# Designing a minibinder for rubrerythrin

The target is rubrerythrin from Rhodospirillales: MRMDTVSPMDTLEDFIAHAIALEEDSAIRFDDMADALDVHQNHEVTVLFRKMAHFSRLHLAEAQKLAEGLTLPRFKPWEYKWPQAEPPETPELDATHYLMTPHHALVMALESEKRGHAYYAGLAQSHANARIRELAQEFAEEEAEHVALLEAMMAKYPAPPADWDEDMDPPVSVD

The starting minibinder is: PTRAERIAALVDDLRRDLEAVQATGDKIALFRLLRRMADRMRDLFRGGATNEDLEPVYDVAEQFLPFAQIRQMYRYAQR

The two are predicted to dock like this:
């Protein structure tokens, strides 16, 4: 008998289907952000994002192995129950411009990975199903490593505060 | 145009434009296309369309895109 909890993901099959989708979304997002930054070549952040996409694909493959022998639900995009809506800081709406700077790309990536970590950590702490708690703990630990990598990189690319440096008067005039 | 006519036009435009973009391999053009289509989906949602009304849009997108990009388009339409 399966006991329902407050979590909308009651079954192992539901959990695995959500994990697969989360890791697929992560891999594509990192490759897309890397592609946007790659226009400027040899960017340290681009290399990190390619590595993160690779890690997401390894995690995806692990989740797919767990699915072997299971019949997974096929969710429509609106049927997934995770906080994948992007309510981060109010973002710039020009995604091309937003992704061109290392700092903005790192902020976006970090917010996404923190949501993924919180998602898995919450399940690890409270889900009624012991197997789901165990798997969610493993995935939460992986997400925490991703967060740490992004935080370390962000320390190298802090936001240049425009208002911090606004007191610039050009000392010359041109005729 | 009615809601149904706008949805049918979106489906036709998406099919045509995805075929064209896929032929080029241009990922930036693909991203811009998905954003434009998500904007039209958002307008339809704001006009009262349901997720089920837009199912034909997702059915066409599934012929060309991995599910992750379809989910991305949906999330942008919700913003």
């Amino acid at each position: 008998m399966r006991m329902d909890t407050v979590s909308p993901m009651d079954t192992l099959e539901d959990f695995i289907a959500h994990a697969i989708a989360l890791e697929e979304d992560s891999a594509i997002r990192f490759d897309d952000m890397a592609d946007a930054l790659d226009v400027h070549q040899n960017h340290e952040v681009t290399v990190l994002f390619r590595k993160m996409a690779h890690f997401s694909r390894l995690h995806l493959a692990e989740a797919q192995k767990l699915a072997e022998g299971l019949t997974l639900p096929r969710f429509k995009p609106w049927e997934y129950k995770w906080p994948q809506a992007e309510p981060p800081e109010t973002p710039e709406l020009d995604a091309t411009h937003y992704l061109m700077t290392p700092h903005h790309a790192l902020v976006m990536a970090l917010e996404s990975e923190k949501r993924g970590h919180a998602y898995y950590a919450g399940l690890a702490q409270s889900h009624a199903n012991a197997r789901i708690r165990e798997l969610a703990q493993e995935f939460a630990e992986e997400e925490a490593e991703h967060v740490a990598l992004l935080e370390a990189m962000m320390a190298k690319y802090p936001a240049p505060p425009a208002d911090w440096d606004e007191d610039m008067d050009p000392p010359v005039s041109v005729d | 145009p009615t809601r149904a006519e706008r949805i049918a036009a979106l489906v036709d435009d998406l099919r045509r434009d995805l075929e064209a973009v896929q032929a080029t391999g241009d990922k930036i053009a693909l991203f811009r296309l998905l954003r434009r289509m998500a904007d039209r989906m958002r307008d339809l949602f704001r006009g009262g369309a349901t997720n089920e009304d837009l199912e034909p849009v997702y059915d066409v997108a599934e012929q060309f895109l991995p599910f992750a990009q379809i989910r991305q388009m949906y999330r942008y339409a919700q913003r």

All structures and binding changes here are computed, with a model judging predicted interfaces, and none are measured.

## Candidate 1

What happens when the starting binder, the first template, takes E55H in helix 3 and R75K in helix 4?

The pair underperforms in silico. E55 forms a salt bridge with target K76, which histidine only grazes. K75 preserves the arginine's salt bridge with target D25 and adds packing against target W82. The lost charge pair is a plausible cause, though the mutations are not tested separately.

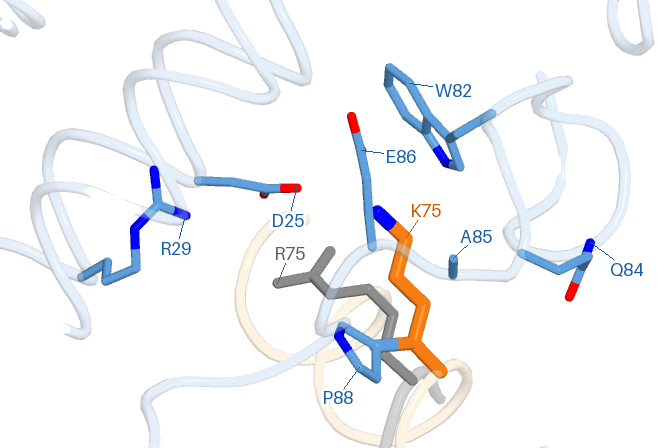
R75K near target D25, W82 and E86, with the old side chain gray, the new one orange and target residues blue. Dashes in these pictures mark polar contacts in a single prediction; some don't hold up in repeat predictions, and the text doesn't count them.

## Candidate 2

How does the binder fare with R32A in helix 2 and E55Y in helix 3?

It scores far below the template. Originally R32 has no steady target contact, while E55 pairs with target K76. Tyrosine cannot supply that negative charge, but the model finds no reliable pose, so neither mutation can be singled out.

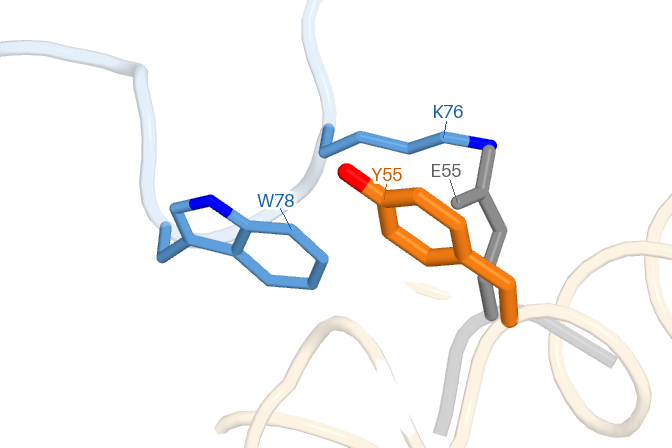
E55Y with target K76 and W78.

## Candidate 3

What is the effect of Y58R in helix 3?

The predicted effect is negative. Y58 lies against target P77 and W78. Arginine keeps the proline contact but loses the tryptophan and brings a positive charge close to target K76. Repulsion and lost ring packing probably outweigh new contacts elsewhere, including a hydrogen bond from binder Q69 to target D32.

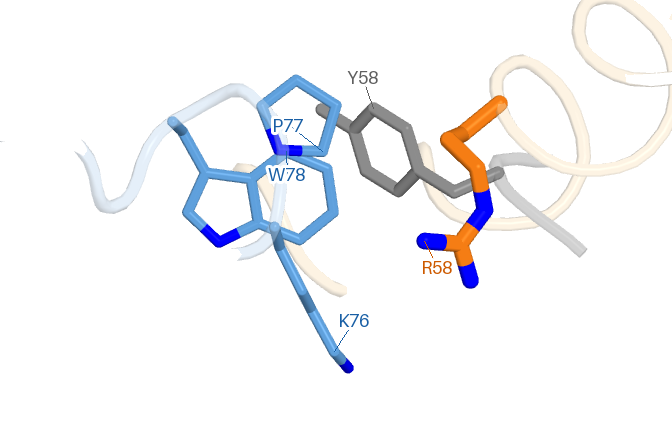
Y58R beside target K76, P77 and W78.

## Candidate 4

How does Y58F compare at the same position?

This candidate outperforms the template in silico and replaces it. Phenylalanine packs against target P77 and W78 just as tyrosine does. Elsewhere, binder D59 gains a salt bridge with target K76, and binder R71 packs against target D25. The patch appears to suit a nonpolar ring, with no need for the hydroxyl.

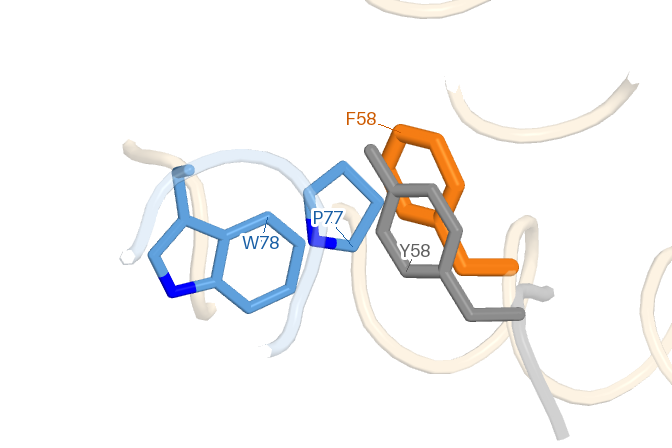
Y58F with target P77 and W78.

## Candidate 5

What follows from combining F31K in helix 2 with N51H in helix 3?

The combination scores above the template, and both mutations are carried forward. F31 only brushes target L93, whereas lysine forms a salt bridge with target D32. Histidine, like the asparagine before it, rests against target W78. The new charge pair could help, as could a ring beside the tryptophan, but their shares of the gain are unknown.

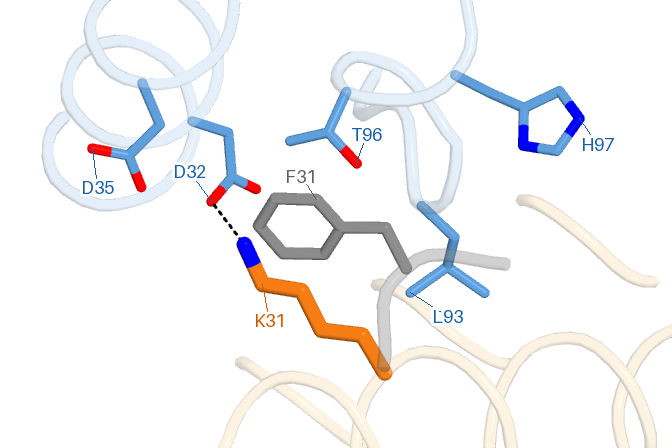
F31K near target D32, D35 and L93.

## Candidate 6

What does Y74K do in helix 4?

Its predicted effect is strongly negative. Y74 packs against target P77 and W78, sharing that patch with binder F58. With lysine, no dependable pose emerges. A flexible, charged chain is probably a poor substitute for a broad ring against these cyclic side chains.

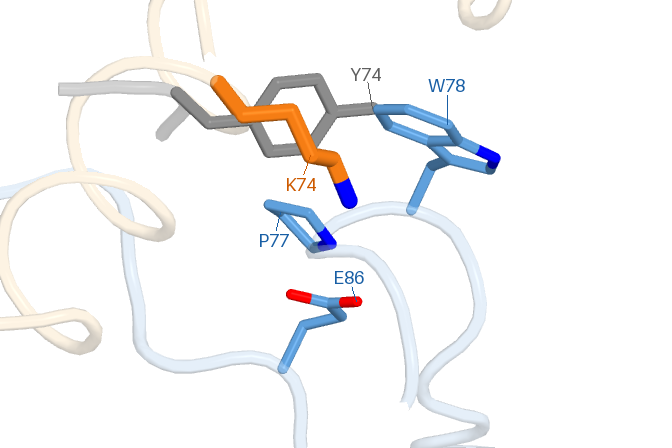
Y74K with target P77, W78 and E86.

## Candidate 7

How does the template respond to E62M in helix 3?

The mutant underperforms by a wide margin in silico. Glutamate forms a salt bridge with target K76, while neutral methionine merely packs against target R74 and K76. The pose shifts, binder R71 loses its salt bridge with target E24, and binder E55 ends up near the like-charged target E79. The acid at 62 may help hold the whole binder in position.

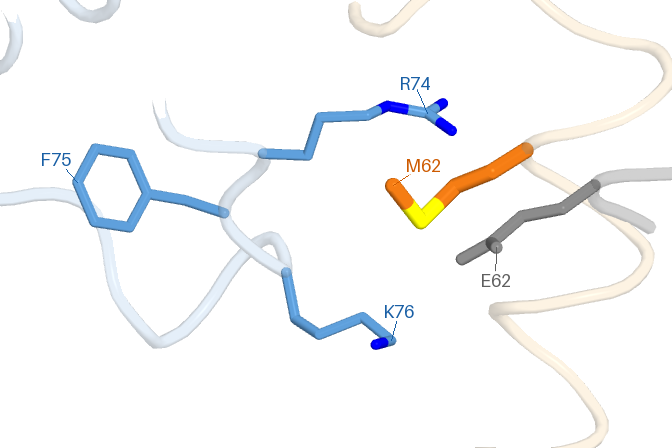
E62M alongside target R74, F75 and K76.

## Candidate 8

Where does A38V, in helix 2, leave the design?

It scores below the template. Alanine has no consistent target contact, and the larger valine reaches target L93. Binder Y76 also gains contact with target T90, but binder F58 loses its packing against target P77. That loss may outweigh the additions, or the branched valine may suit the helix less well.

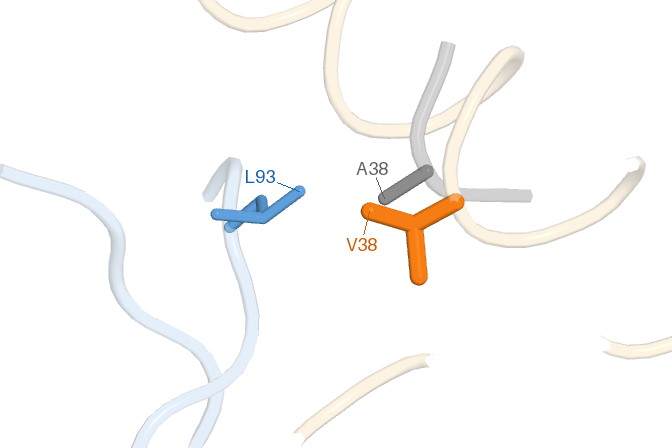
A38V with target L93.

## Candidate 9

What comes of pairing L34W in helix 2 with Y74S in helix 4?

The predicted effect is large and negative. Tryptophan at 34 skims target L93, much as leucine does. Serine at 74 retains contact with target P77 but loses W78. The binder shifts, and its D59 and E62 give up their salt bridges with target K76, although its E55 gains one. Removing the tyrosine ring is a likely cause, consistent with Y74K, but L34W may contribute.

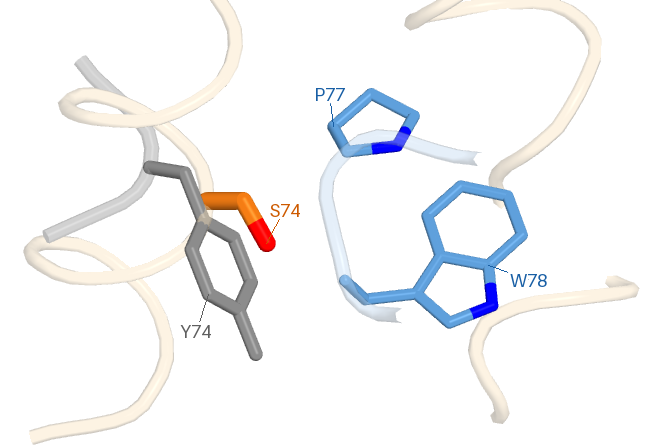
Y74S with target P77 and W78.

## Candidate 10

How does M73Y in helix 4 perform?

It underperforms in silico. Methionine has no stable contact with the target, and tyrosine hardly reaches target E92. Meanwhile, binder Y76 stops packing against target L93. The added ring seems to offer little while disturbing a useful neighbor.

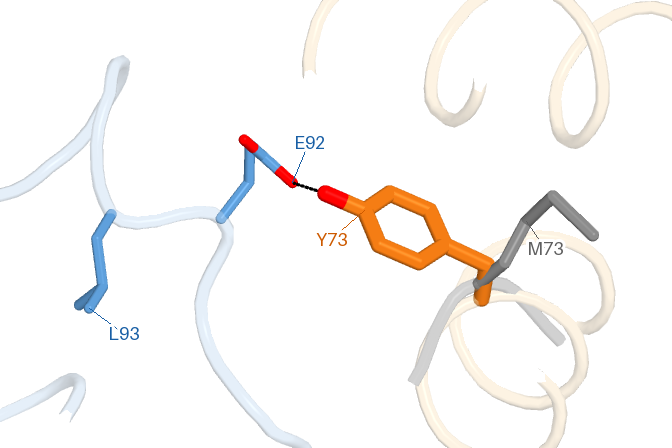
M73Y near target E92 and L93.

## Candidate 11

What changes with R75W in helix 4?

The candidate scores about level with the template, which keeps its arginine. Tryptophan gives up the salt bridge with target D25 and lies against target A85, E86, P87 and T90. Binder Q72 also trades its hydrogen bond with target D32 for one with the backbone of target E92. Broad packing against the loop apparently offsets the lost charge pair.

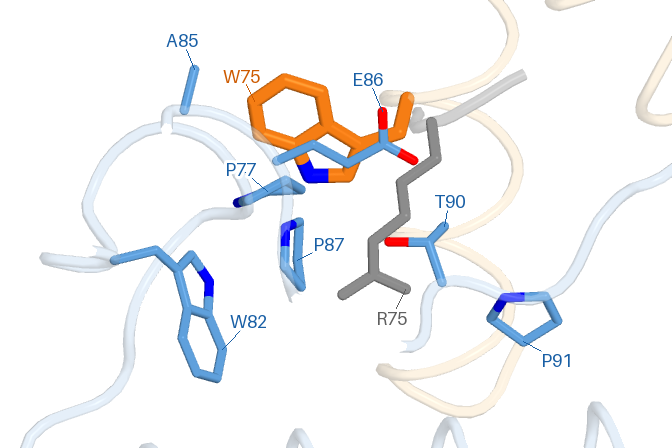
R75W with target A85, E86, P87 and T90.

## Candidate 12

What is the result of H51D in helix 3?

The design scores well below the template. Both histidine and aspartate contact target W78, and binder R79 gains packing against target E89, so the contacts do not explain the drop. A small, charged group may be a poorer partner for tryptophan than the histidine ring.

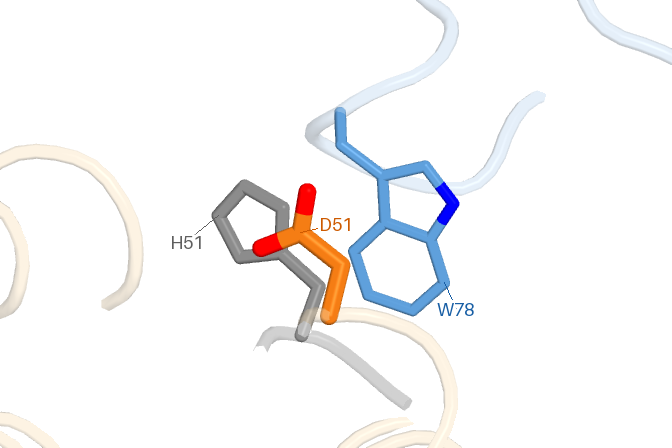
H51D beside target W78.

## Candidate 13

How do I70V and R71W work together in helix 4?

They underperform heavily in silico. Valine packs against target P77, which isoleucine barely reaches. R71 forms salt bridges with target E24 and D25, hydrogen bonds to target Y80, and packs against target A21, D25, P77 and Y80. Tryptophan retains only the P77 contact. Losing this polar network is the likelier cause, though the pair leaves the effect of I70V unresolved.

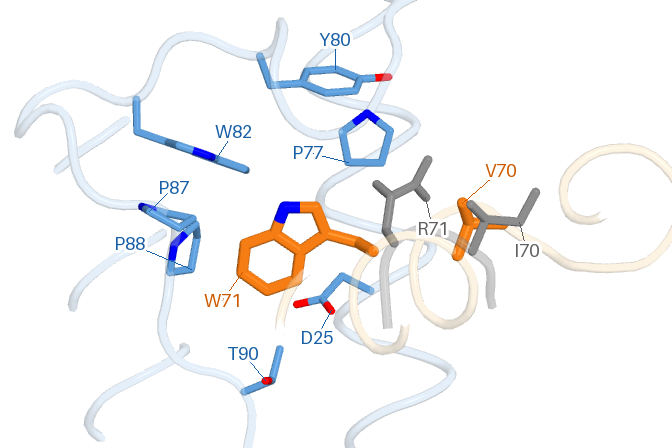
R71W and I70V near target D25, P77, Y80 and W82.

## Candidate 14

What happens with H51L in helix 3?

The predicted effect is sharply negative. Leucine still touches target W78, but binder E55 loses its packing against that residue. Since aspartate also fares badly here, charge alone is an unlikely explanation. Histidine's flat, polar ring may fit this spot in a way neither replacement can.

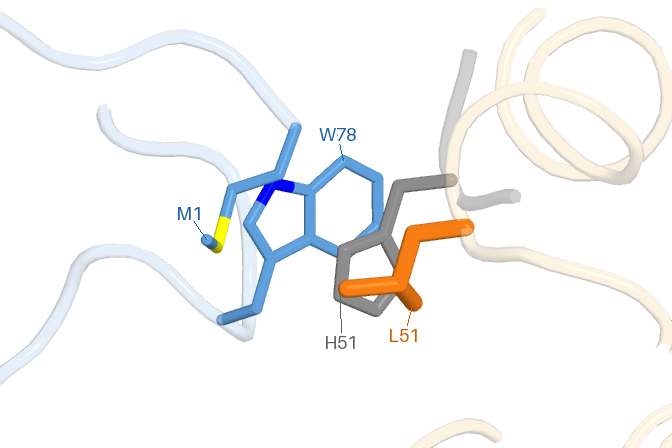
H51L with target M1 and W78.

## Candidate 15

What does R79K do at the binder's C-terminus?

The predicted effect is roughly neutral, and R79 stays. Arginine lightly touches target T90, P91 and E92, while lysine lightly touches target E89. Both offer a positive charge near an acidic loop, and neither engages it closely here, which may explain why they are interchangeable.

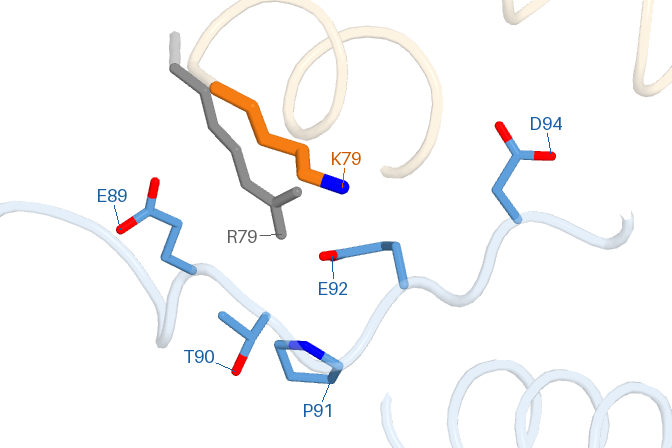
R79K near target E89, T90, P91 and E92.

## Candidate 16

How does the binder fare with F67A in helix 4?

It outperforms the template in silico, so the mutation is kept. In this template F67 only grazes target R74, and alanine makes no steady target contact. No new interaction accounts for the gain. Possibly a bulky, little-used ring gives way to a small residue that favors the helix.

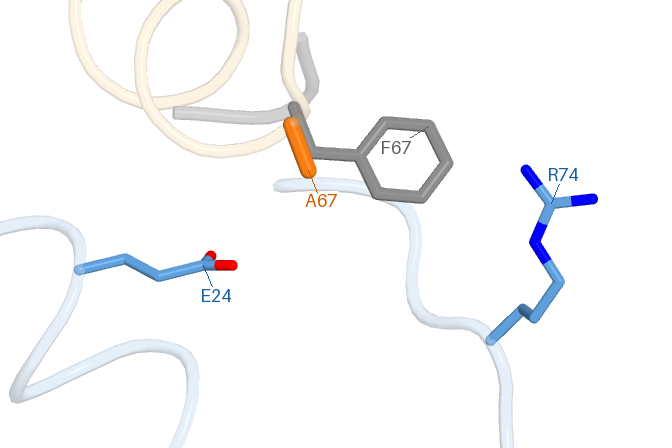
F67A with target E24 and R74.

## Candidate 17

What is the effect of R71F in helix 4?

The candidate scores far below the template. Phenylalanine packs against target P77 and W82, but cannot reproduce arginine's salt bridges with target E24 and D25 or its hydrogen bond with target Y80. The pose moves, and binder Q72 loses its contacts with target D32 and L93. This single mutation supports the inference from R71W that aromatic packing cannot replace the charged network.

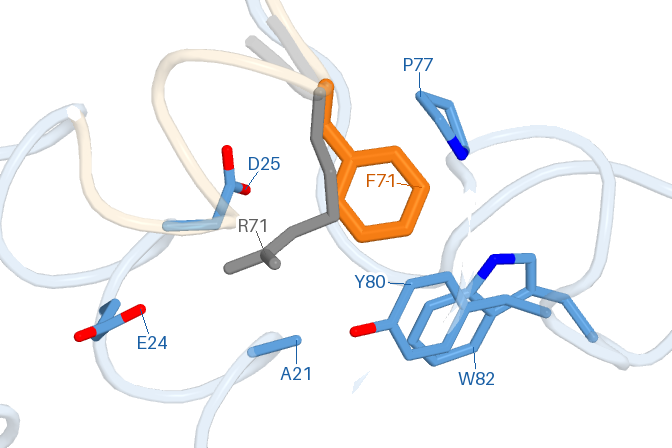
R71F among target E24, D25, P77, Y80 and W82.

## The final design

The best design is candidate 16, carrying F31K, N51H, Y58F and F67A: PTRAERIAALVDDLRRDLEAVQATGDKIALKRLLRRMADRMRDLFRGGATHEDLEPVFDVAEQFLPAAQIRQMYRYAQR

It scores far above the starting binder in silico, and its interface is predicted with confidence.

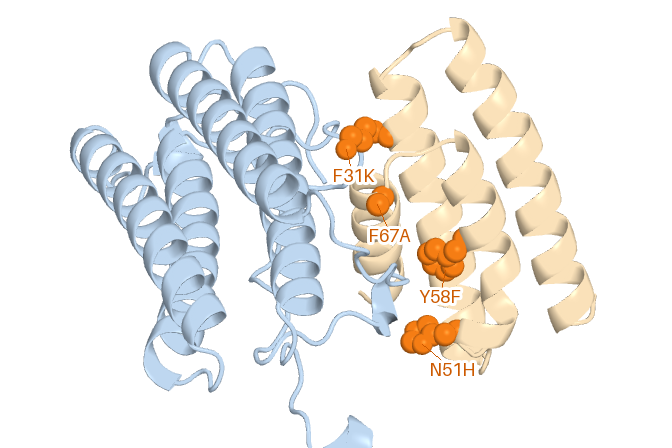
The final complex, with the target pale blue, the binder pale orange and the side chains that differ from the start as orange spheres.

## What the target wants from a binder

The predictions favor rings against target P77 and W78: phenylalanine at binder position 58, tyrosine at 74 and, beside W78, histidine at 51. Neighboring target K76 suits acidic partners, supplied by binder D59 and, with more direct evidence, E62.

The acidic target residues E24 and D25 favor arginine at binder position 71, which also hydrogen bonds to target Y80. Position 75 is more tolerant, accepting either arginine for charge pairing or tryptophan for packing against the loop.

In the final model, binder K31 pairs with target D32, and binder R35 with target E92 and D94, while binder L34, Q72 and Y76 pack against target L93. None of these is tested alone.

The predictions disfavor an aromatic residue at binder position 71, a positive charge at 58, and losing the acid at 62 or the rings at 51 and 74. They also discourage extra bulk at the margins, where the smaller side chains tried at 38, 67 and 73 score above the larger ones.